User: The target is Copper-binding protein, from Acidobacteriota bacterium, and the binder is a nanobody. Both chains are numbered sequentially from the first residue shown.
Target sequence: MGPPGYPPPVMNQPYPATGIVVLINRQEGWIEINHDEIKGLMPAMQMEFWVKDKALLDNAKAGDRVDFTIIETPKGEYLTELRRATSNSPSP
Starting nanobody: QVQLVESGGSLVQPGGSLRLSCAASGRIFDDYTMGWFRQAPGKEREFVAAIKLSTGSKNYADSAKGRFTLSRDNTKNTVYLQMNSLKPDDTAVYYCAAAETPSSYFYDGQELYWGQGTQVTVSS

Predicted complex (target, then binder):
Amino acid sequence: MGPPGYPPPVMNQPYPATGIVVLINRQEGWIEINHDEIKGLMPAMQMEFWVKDKALLDNAKAGDRVDFTIIETPKGEYLTELRRATSNSPSP
Amino acid sequence: QVQLVESGGSLVQPGGSLRLSCAASGRIFDDYTMGWFRQAPGKEREFVAAIKLSTGSKNYADSAKGRFTLSRDNTKNTVYLQMNSLKPDDTAVYYCAAAETPSSYFYDGQELYWGQGTQVTVSS
Repeated sequence: MGPPGYPPPVMNQPYPATGIVVLINRQEGWIEINHDEIKGLMPAMQMEFWVKDKALLDNAKAGDRVDFTIIETPKGEYLTELRRATSNSPSP
Repeated sequence: QVQLVESGGSLVQPGGSLRLSCAASGRIFDDYTMGWFRQAPGKEREFVAAIKLSTGSKNYADSAKGRFTLSRDNTKNTVYLQMNSLKPDDTAVYYCAAAETPSSYFYDGQELYWGQGTQVTVSS
């Protein structure tokens, strides 16, 4: 059986990430993102991230490409920074 | 120790559906992540989907999203993979995996439990 290919996660350190927002649930405080590979942590996948500060969820909407930061905790991954990457849109 | 037994693999036609099961024996704690990988002949094992047992949070690889759904039954220590809209490219041996980890994914060097695999073949 081949290994997963990722080192052990480092608790409470920030991991920068990028992806496309799929769904936002502001009432419950989570965001679903179809994210690119998070270097050193996990491959590209679609997953839910909890937030400590629900105000972060006002920074994006479904369909946006975003830059974000997560941390690993004993309760899972949660998102600590979130920013729209609209300046990366291609132009003719 | 944890032992994993997959079942439900079969031959199906393109567009069909199939439900895989992974039954865990032994004690699975809330801080486990369980998931599915697959390996087609001549290819490396690739991630399909996983669920973090403490939160029920689910993760899907690009190849699975929108078509596959993970669920679990706490009363039976069983995780299910419902596979819809199956394509020939989904043909593979599907392996259940489990690890004690706070992560929604897996990492090298952790004590990772694997099942023996169940064959899924999508062919007309």

Advisor: The structures and the binding changes discussed here are all computed: a structure prediction model scores how well each interface holds together, and nothing has been measured in the lab.

User: The first variant carries three mutations: Lys52 to Arg and Asn59 to Asp in CDR2, and Tyr105 to Asn in CDR3. How does it fare?

Advisor: It is predicted to strongly destabilize the complex. In the starting design, Lys52 rests on the target's Gly76, Asn59 on Met45 and Met47, and Tyr105 on a patch including Met42, Pro43 and Met45. The model finds no placement it trusts for the variant, so the new contacts can't be read. One plausible factor is that Asn105 is small and polar where the target is greasy, but the three mutations aren't separated. The starting design remains the current lead.

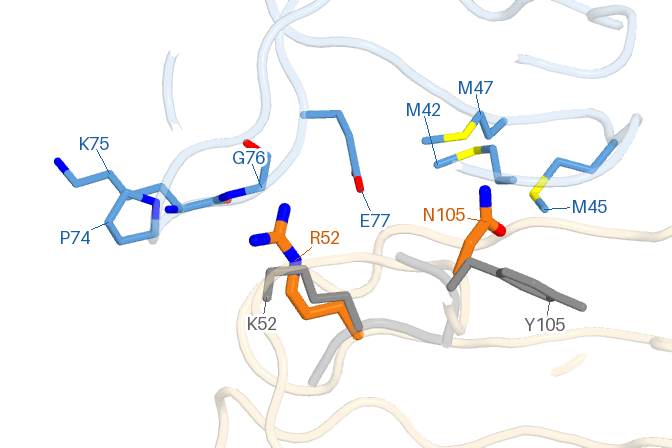
Close-up of Tyr105 to Asn and Lys52 to Arg near the target's Met42, Met45, Met47 and Gly76, with the old side chains gray, the new ones orange and the target's residues blue. Here and below, any dashes link polar atoms that lie close in one sampled model; the text follows the consensus of the predictions, so the two can differ.

User: Next, three CDR2 mutations on the starting design: Ser54 to Gly, Thr55 to Arg and Ser57 to Gln.

Advisor: This variant is predicted to stabilize the complex. Thr55 and Ser57 have only marginal contact with the target. Arg55 lies against the target's Trp50 and Tyr78 and hydrogen-bonds to Tyr78, while the Gln57 side chain hydrogen-bonds to the backbone of Glu48 and lies against Glu48 and Trp50. Position 54 has no steady contact before or after. The longer, polar side chains probably help by reaching a strand surface that the short ones miss, though the gain belongs to the set. All three mutations carry forward in the new current lead.

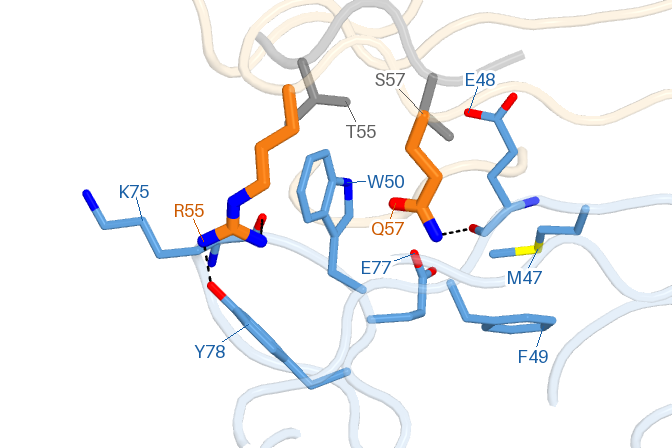
Close-up of Ser57 to Gln and Thr55 to Arg beside the target's Glu48, Trp50 and Tyr78.

User: On that lead, what do Ser103 to Gly, Ser104 to Met and Asp108 to Phe do in CDR3?

Advisor: Together they are predicted to destabilize the complex. Ser103 and Ser104 both hydrogen-bond to the target's Glu77, and the Asp108 side chain hydrogen-bonds to the backbone of Gly5 and Tyr6. Gly103 only grazes Glu72 and Glu77. Met104 keeps its backbone hydrogen bond to Glu77 and gains contact with Met47, but Phe108 has little more than a brush with Pro8. The likely cost is polar: neither glycine nor phenylalanine has a side chain that can replace those hydrogen bonds. The current lead is unchanged.

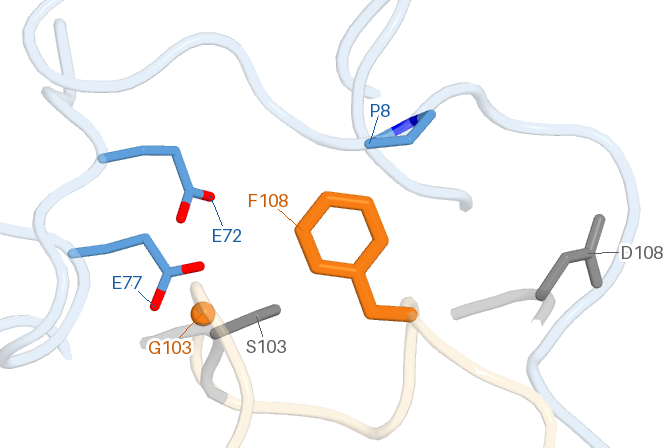
Close-up of Asp108 to Phe and Ser103 to Gly near the target's Pro8, Glu72 and Glu77.

User: Back in CDR2, consider Lys52 to Leu, Arg55 to Pro and Gln57 to Glu.

Advisor: The variant is predicted to strongly destabilize the complex, and the model no longer places it with confidence. What is at stake is clear from the lead: Arg55 contacts Trp50 and Tyr78, and Gln57 is bonded to the backbone of Glu48. Glu57 would bring a negative charge close to the target's own Glu48, which may contribute, but the trio can't be untangled. None of the three is kept.

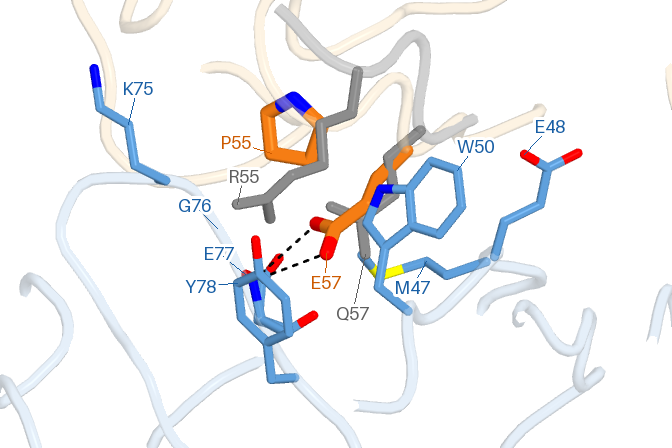
Close-up of Gln57 to Glu and Arg55 to Pro near the target's Glu48, Trp50 and Tyr78.

User: What about a CDR3 set, Ser104 to Lys, Tyr105 to Arg and Tyr107 to Leu?

Advisor: That set is predicted to strongly destabilize the complex, again without a trustworthy placement. In the lead, Ser104 hydrogen-bonds to Glu77, Tyr105 sits on Met42, Pro43 and Met45, and Tyr107 covers the target's loop prolines, Pro7 to Pro9. A charged arginine is a poor match for the methionine patch, which may be part of the trouble; the share of each mutation is unknown. The lead stays as it was.

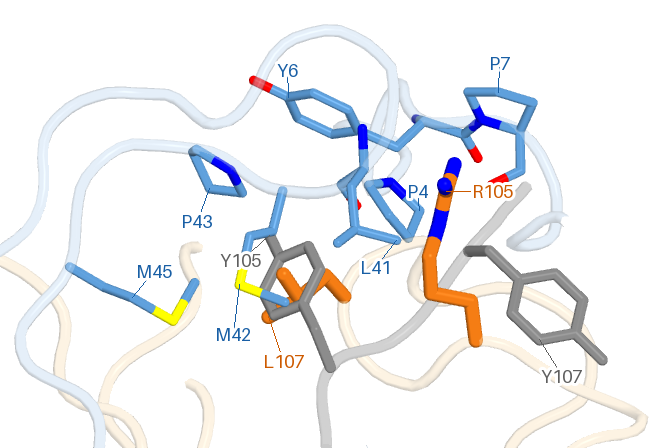
Close-up of Tyr105 to Arg and Tyr107 to Leu near the target's Pro7, Met42, Pro43 and Met45.

User: Now a single mutation, Gln57 to Arg. The target has Glu48 right there.

Advisor: It is predicted to destabilize the complex, and here the effect belongs to one mutation. Arg57 does form a salt bridge with Glu48 and still touches Trp50. However, the side-chain hydrogen bond to the backbone of Glu48 is gone, and neighboring Lys58 no longer lies against Glu48. Perhaps the added charge doesn't repay what the neutral glutamine provides. Gln57 stays in the lead.

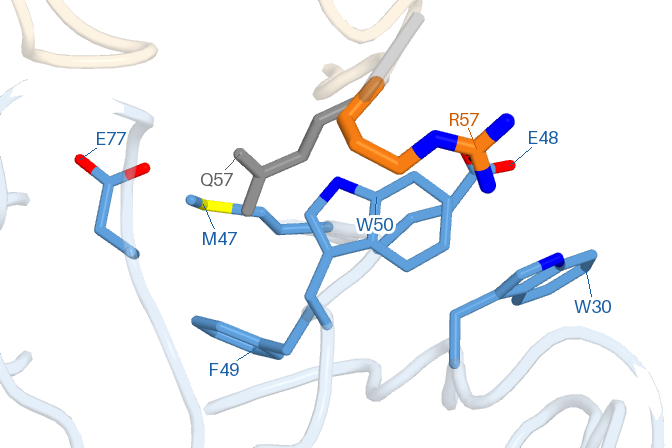
Close-up of Gln57 to Arg near the target's Glu48 and Trp50.

User: Then Gln57 to Ser, Ser104 to Gly and Asp108 to Tyr together?

Advisor: The combination is predicted to destabilize the complex. Ser57 makes only slight contact with Glu48, and Gly104 retains the backbone hydrogen bond to Glu77 but not the side-chain one. Tyr108 settles on Tyr6 and Pro7 and keeps the backbone pairing with Tyr6, yet the aspartate's side-chain hydrogen bonds to the loop backbone disappear. Lost polar contacts at all three positions fit the result, without showing which matters most. The lead does not change.

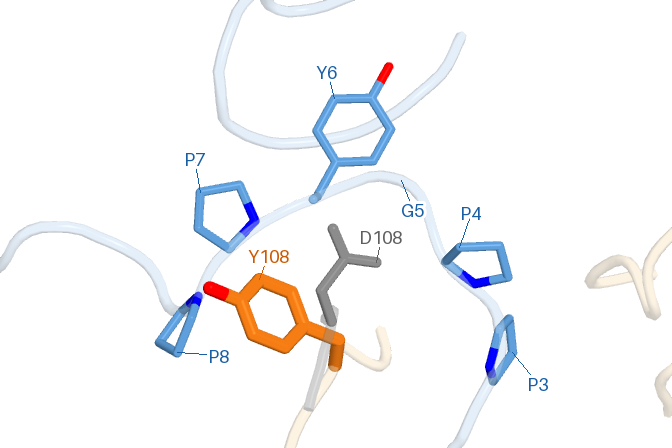
Close-up of Asp108 to Tyr beside the target's Gly5, Tyr6 and Pro7.

User: Lys58 to Thr in CDR2, with Phe106 to Ile in CDR3?

Advisor: This pair is predicted to strongly destabilize the complex, with no reliable placement. Lys58 is busy in the lead: it pairs backbone to backbone with Glu48 and adds a salt bridge to the same residue. Phe106 has no steady contact with the target. Threonine carries no charge to answer Glu48, so losing the lysine is the likelier problem, though the pair doesn't prove it. Both original residues remain.

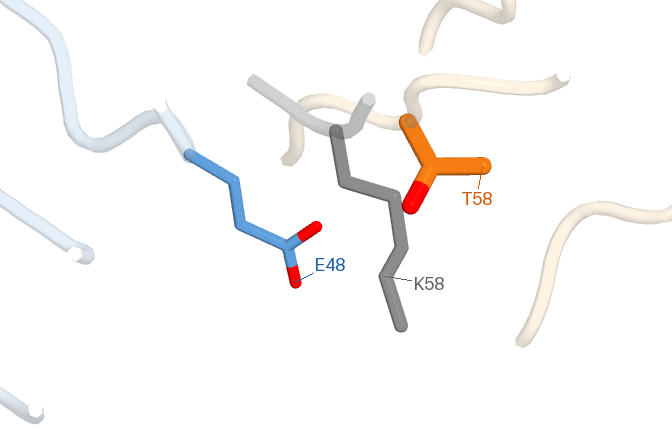
Close-up of Lys58 to Thr beside the target's Glu48.

User: And Ser104 to Ala with Asp108 to Tyr?

Advisor: The variant is predicted to destabilize the complex. Ala104 keeps its backbone hydrogen bond to Glu77 and loses the side-chain one. Tyr108 touches Pro4 and keeps the backbone pairing with Tyr6, but again lacks the aspartate's side-chain hydrogen bonds to the loop. Arg55 also loses its hydrogen bond to Tyr78. The missing polar contacts are a reasonable explanation for the pair as a whole. The lead keeps Ser104 and Asp108.

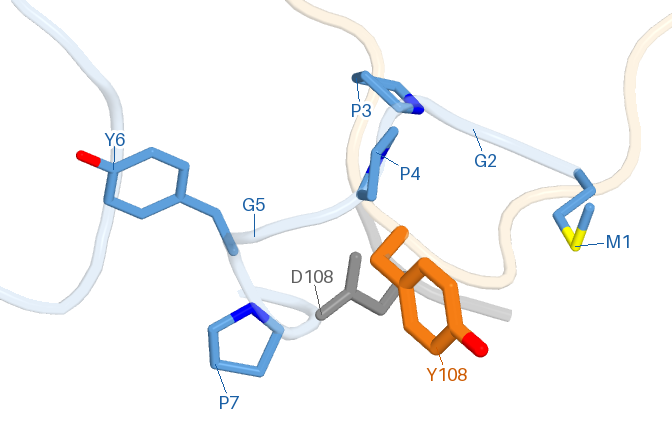
Close-up of Asp108 to Tyr near the target's Pro4, Gly5 and Tyr6.

User: Arg55 to Tyr, on its own?

Advisor: It is predicted to strongly destabilize the complex. Arg55 touches Trp50 and Tyr78 and hydrogen-bonds to Tyr78. Tyr55 keeps contact with Trp50, gains Lys75 and Gly76, and adds a backbone hydrogen bond to Trp50, but Tyr78 is left without its partner. Lys58 and Asp108 also lose some contact with the target. The arginine's polar link to Tyr78 may be worth more than the extra ring contact, although the contacts alone hardly account for so large a drop. Arg55 stays.

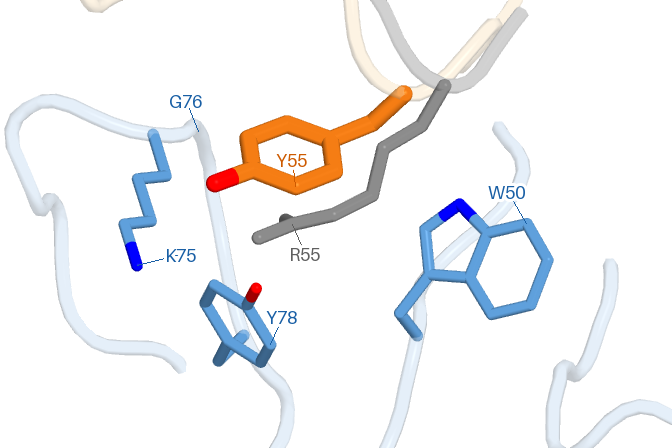
Close-up of Arg55 to Tyr near the target's Trp50, Lys75, Gly76 and Tyr78.

User: Another single mutation: Tyr105 to Ile, in CDR3.

Advisor: This one is predicted to stabilize the complex. Tyr105 lies on Met42, Pro43 and Met45; Ile105 lies on Met42, Met45 and Met47. A compact, wholly nonpolar side chain probably suits this cluster of methionines better than a tyrosine with its polar hydroxyl. Since nothing else changes, the gain can be assigned to this position. Ile105 joins the current lead.

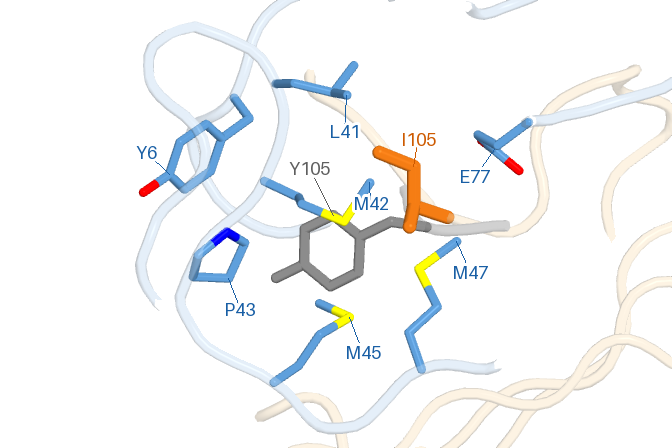
Close-up of Tyr105 to Ile near the target's Met42, Pro43, Met45 and Met47.

User: With Ile105 in place, what do Lys52 to Glu and Tyr107 to Leu do?

Advisor: They are predicted to strongly destabilize the complex, and the model can't settle on a placement. Lys52 rests on Gly76 in the lead, and Tyr107 on Pro7, Pro8 and Pro9. Aromatic rings often sit well against prolines, so trading the ring for leucine may hurt, but the charge reversal at position 52 could equally be responsible. Neither mutation is kept.

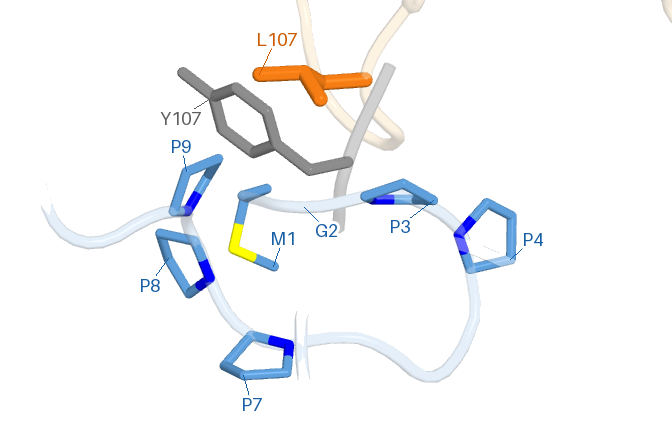
Close-up of Tyr107 to Leu near the target's Pro7, Pro8 and Pro9.

User: Phe29 to Asp in CDR1, with Pro102 to Thr in CDR3?

Advisor: The pair is predicted to stabilize the complex. The contacts don't explain why. Position 29 has no steady contact with the target either way. Thr102 keeps the backbone pairing with Gly76 and the contact with Pro74, and gives up only the contact with Met11. Credit can't be divided between the two, and both enter the new current lead.

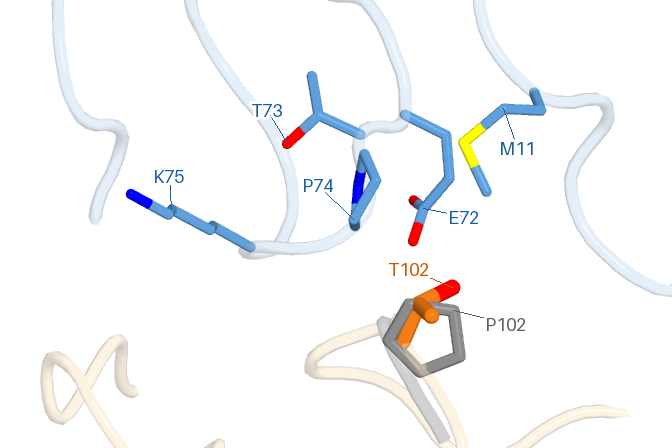
Close-up of Pro102 to Thr near the target's Met11 and Pro74.

User: Next, Gly56 to Arg in CDR2 and Ser104 to Ala in CDR3.

Advisor: Together they are predicted to stabilize the complex. Gly56 scarcely meets the target, whereas Arg56 forms a salt bridge with Glu48, lies against Trp30 and makes a backbone hydrogen bond to Trp50. There are costs: Lys58 gives up its salt bridge with Glu48, and Ala104 has only the backbone hydrogen bond to Glu77. Arg56's opposite charge to Glu48 is the likelier source of the gain, but the pair isn't split. Both mutations carry forward.

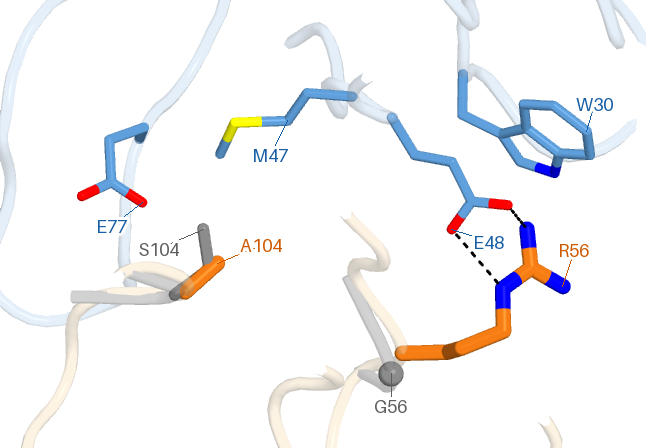
Close-up of Gly56 to Arg and Ser104 to Ala near the target's Trp30, Glu48 and Glu77.

User: Two tyrosines now: Ser103 to Tyr and Asp108 to Tyr.

Advisor: The variant is predicted to strongly destabilize the complex, and the modelled binder shifts on the target. Tyr103 reaches Met42, Met45 and Met47 but loses the serine's hydrogen bond to Glu77. Tyr108 touches Tyr6 without the aspartate's hydrogen bonds. Elsewhere, Asp31 gains a salt bridge with Lys75, while Arg56 loses its own with Glu48. Two bulky rings replacing small polar residues may force the shift. The lead keeps Ser103 and Asp108.

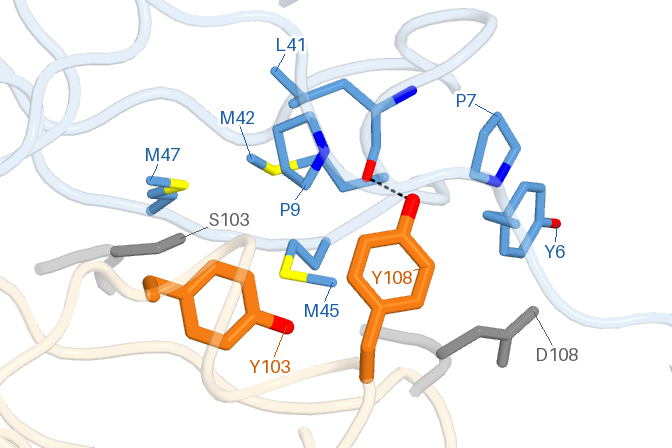
Close-up of Asp108 to Tyr and Ser103 to Tyr near the target's Tyr6, Met42, Met45 and Met47.

User: Thr102 to Ser, along with Ile105 back to Tyr?

Advisor: That is predicted to strongly destabilize the complex. Ser102 keeps the threonine's contacts and even adds a hydrogen bond to Glu72. Tyr105 touches Met42, Pro43 and Met45, where Ile105 covers Leu41, Met42 and Met47. This agrees with the earlier single mutation, in which the nonpolar isoleucine does better than tyrosine, though serine's part remains open. Thr102 and Ile105 stay.

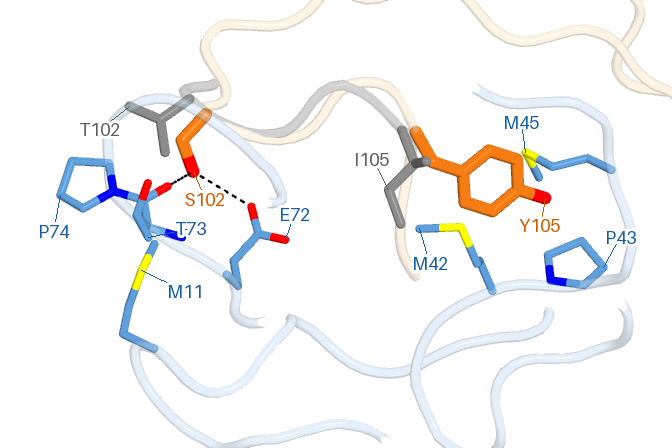
Close-up of Thr102 to Ser and Ile105 to Tyr near the target's Met42, Pro43, Glu72 and Pro74.

User: Arg55 to Tyr again, this time with Tyr107 to Phe?

Advisor: The pair is predicted to strongly destabilize the complex. Tyr55 loses the hydrogen bond to Tyr78, and Arg56 loses its backbone hydrogen bond to Trp50. Phe107 still lies on Pro8 and Pro9, just as Tyr107 does. Losing the arginine's polar link is the likelier cause, since Arg55 to Tyr is also harmful alone in the predictions. The lead is unchanged.

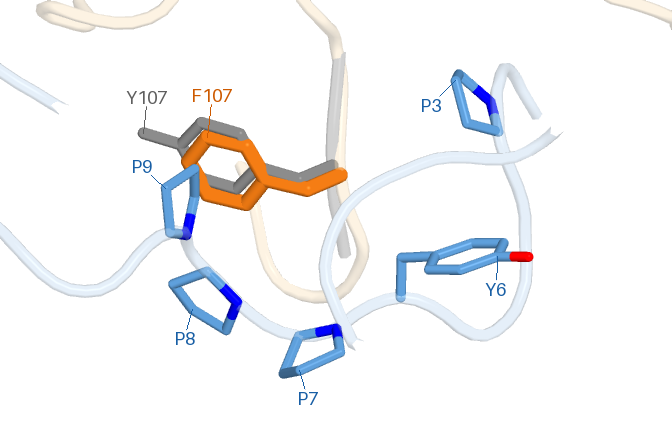
Close-up of Tyr107 to Phe near the target's Pro8 and Pro9.

User: And Asn59 to His with Thr102 to Gln?

Advisor: It is predicted to destabilize the complex, for reasons the contacts don't reveal. His59 touches Met45 and Met47 as Asn59 does, and Gln102 keeps both the contact with Pro74 and the backbone pairing with Gly76. Neither mutation is adopted.

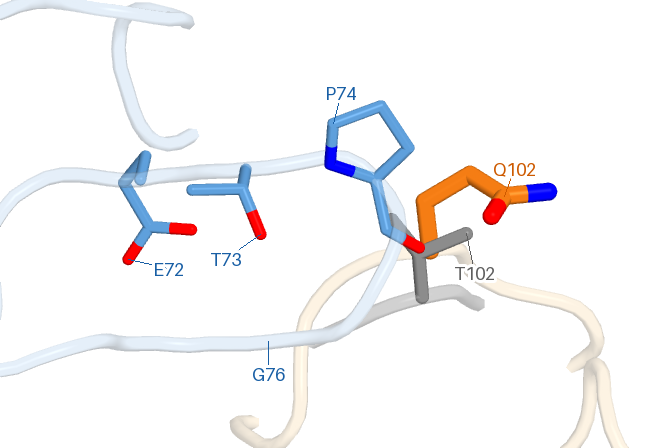
Close-up of Thr102 to Gln near the target's Pro74 and Gly76.

User: Which design finishes as the best, and how does it compare with the start?

Advisor: The best is the lead that gained Arg56 and Ala104. Relative to the start it carries Phe29 to Asp, Ser54 to Gly, Thr55 to Arg, Gly56 to Arg, Ser57 to Gln, Pro102 to Thr, Ser104 to Ala and Tyr105 to Ile. It is predicted to be far more stable in complex than the starting design, with a confidently modelled interface.
Final nanobody: QVQLVESGGSLVQPGGSLRLSCAASGRIDDDYTMGWFRQAPGKEREFVAAIKLGRRQKNYADSAKGRFTLSRDNTKNTVYLQMNSLKPDDTAVYYCAAAETTSAIFYDGQELYWGQGTQVTVSS

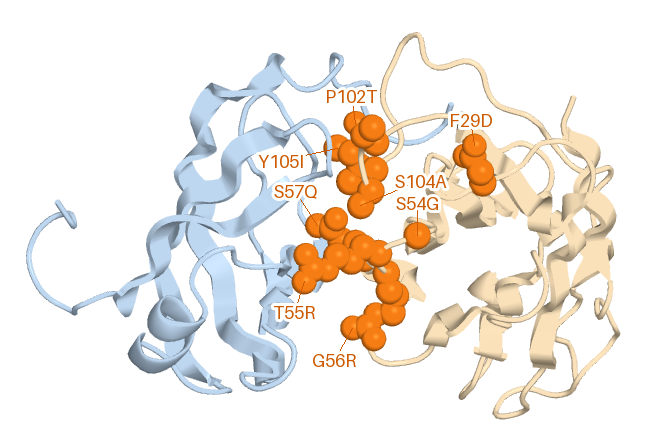
The whole final complex, with the target pale blue, the binder pale orange and the side chains that differ from the start shown as orange spheres.

User: So what does this target want from a binder?

Advisor: The predictions favor a polar, partly charged CDR2 along the target's strands. Arg55 should stay, to reach Trp50 and Tyr78; tyrosine there is harmful even alone. Position 57 favors neutral glutamine over arginine, and serine and glutamate also appear only in losing sets. Arg56 offers a positive charge to Glu48, though its gain arrives together with Ala104. Lys58 is best kept, on the evidence of one losing pair.

In CDR3, position 105 wants a compact nonpolar side chain against the methionines. Isoleucine has the clearest support; asparagine and arginine fall in losing sets, and tyrosine does worse. Asp108 should keep its hydrogen bonds to the Gly5 and Tyr6 backbone: every variant with an aromatic there loses, though never as a single mutation. Ser103, bonded to Glu77, follows the same pattern, with glycine and tyrosine both in losing sets. Position 104 can be alanine, since its backbone still holds Glu77.

Tyr107 is the safer choice over the prolines, and Lys52, Asn59 and Thr102 are best left alone, but all of these rest on combined mutations. Tyr60 and framework Lys65, which bond to Gln46 and Asn34, are never varied, so their importance is only inferred from the model.

What to avoid is a new contact bought by giving up an established polar one: a salt bridge at 57 or a ring at 55 looks attractive, yet the predictions go against both.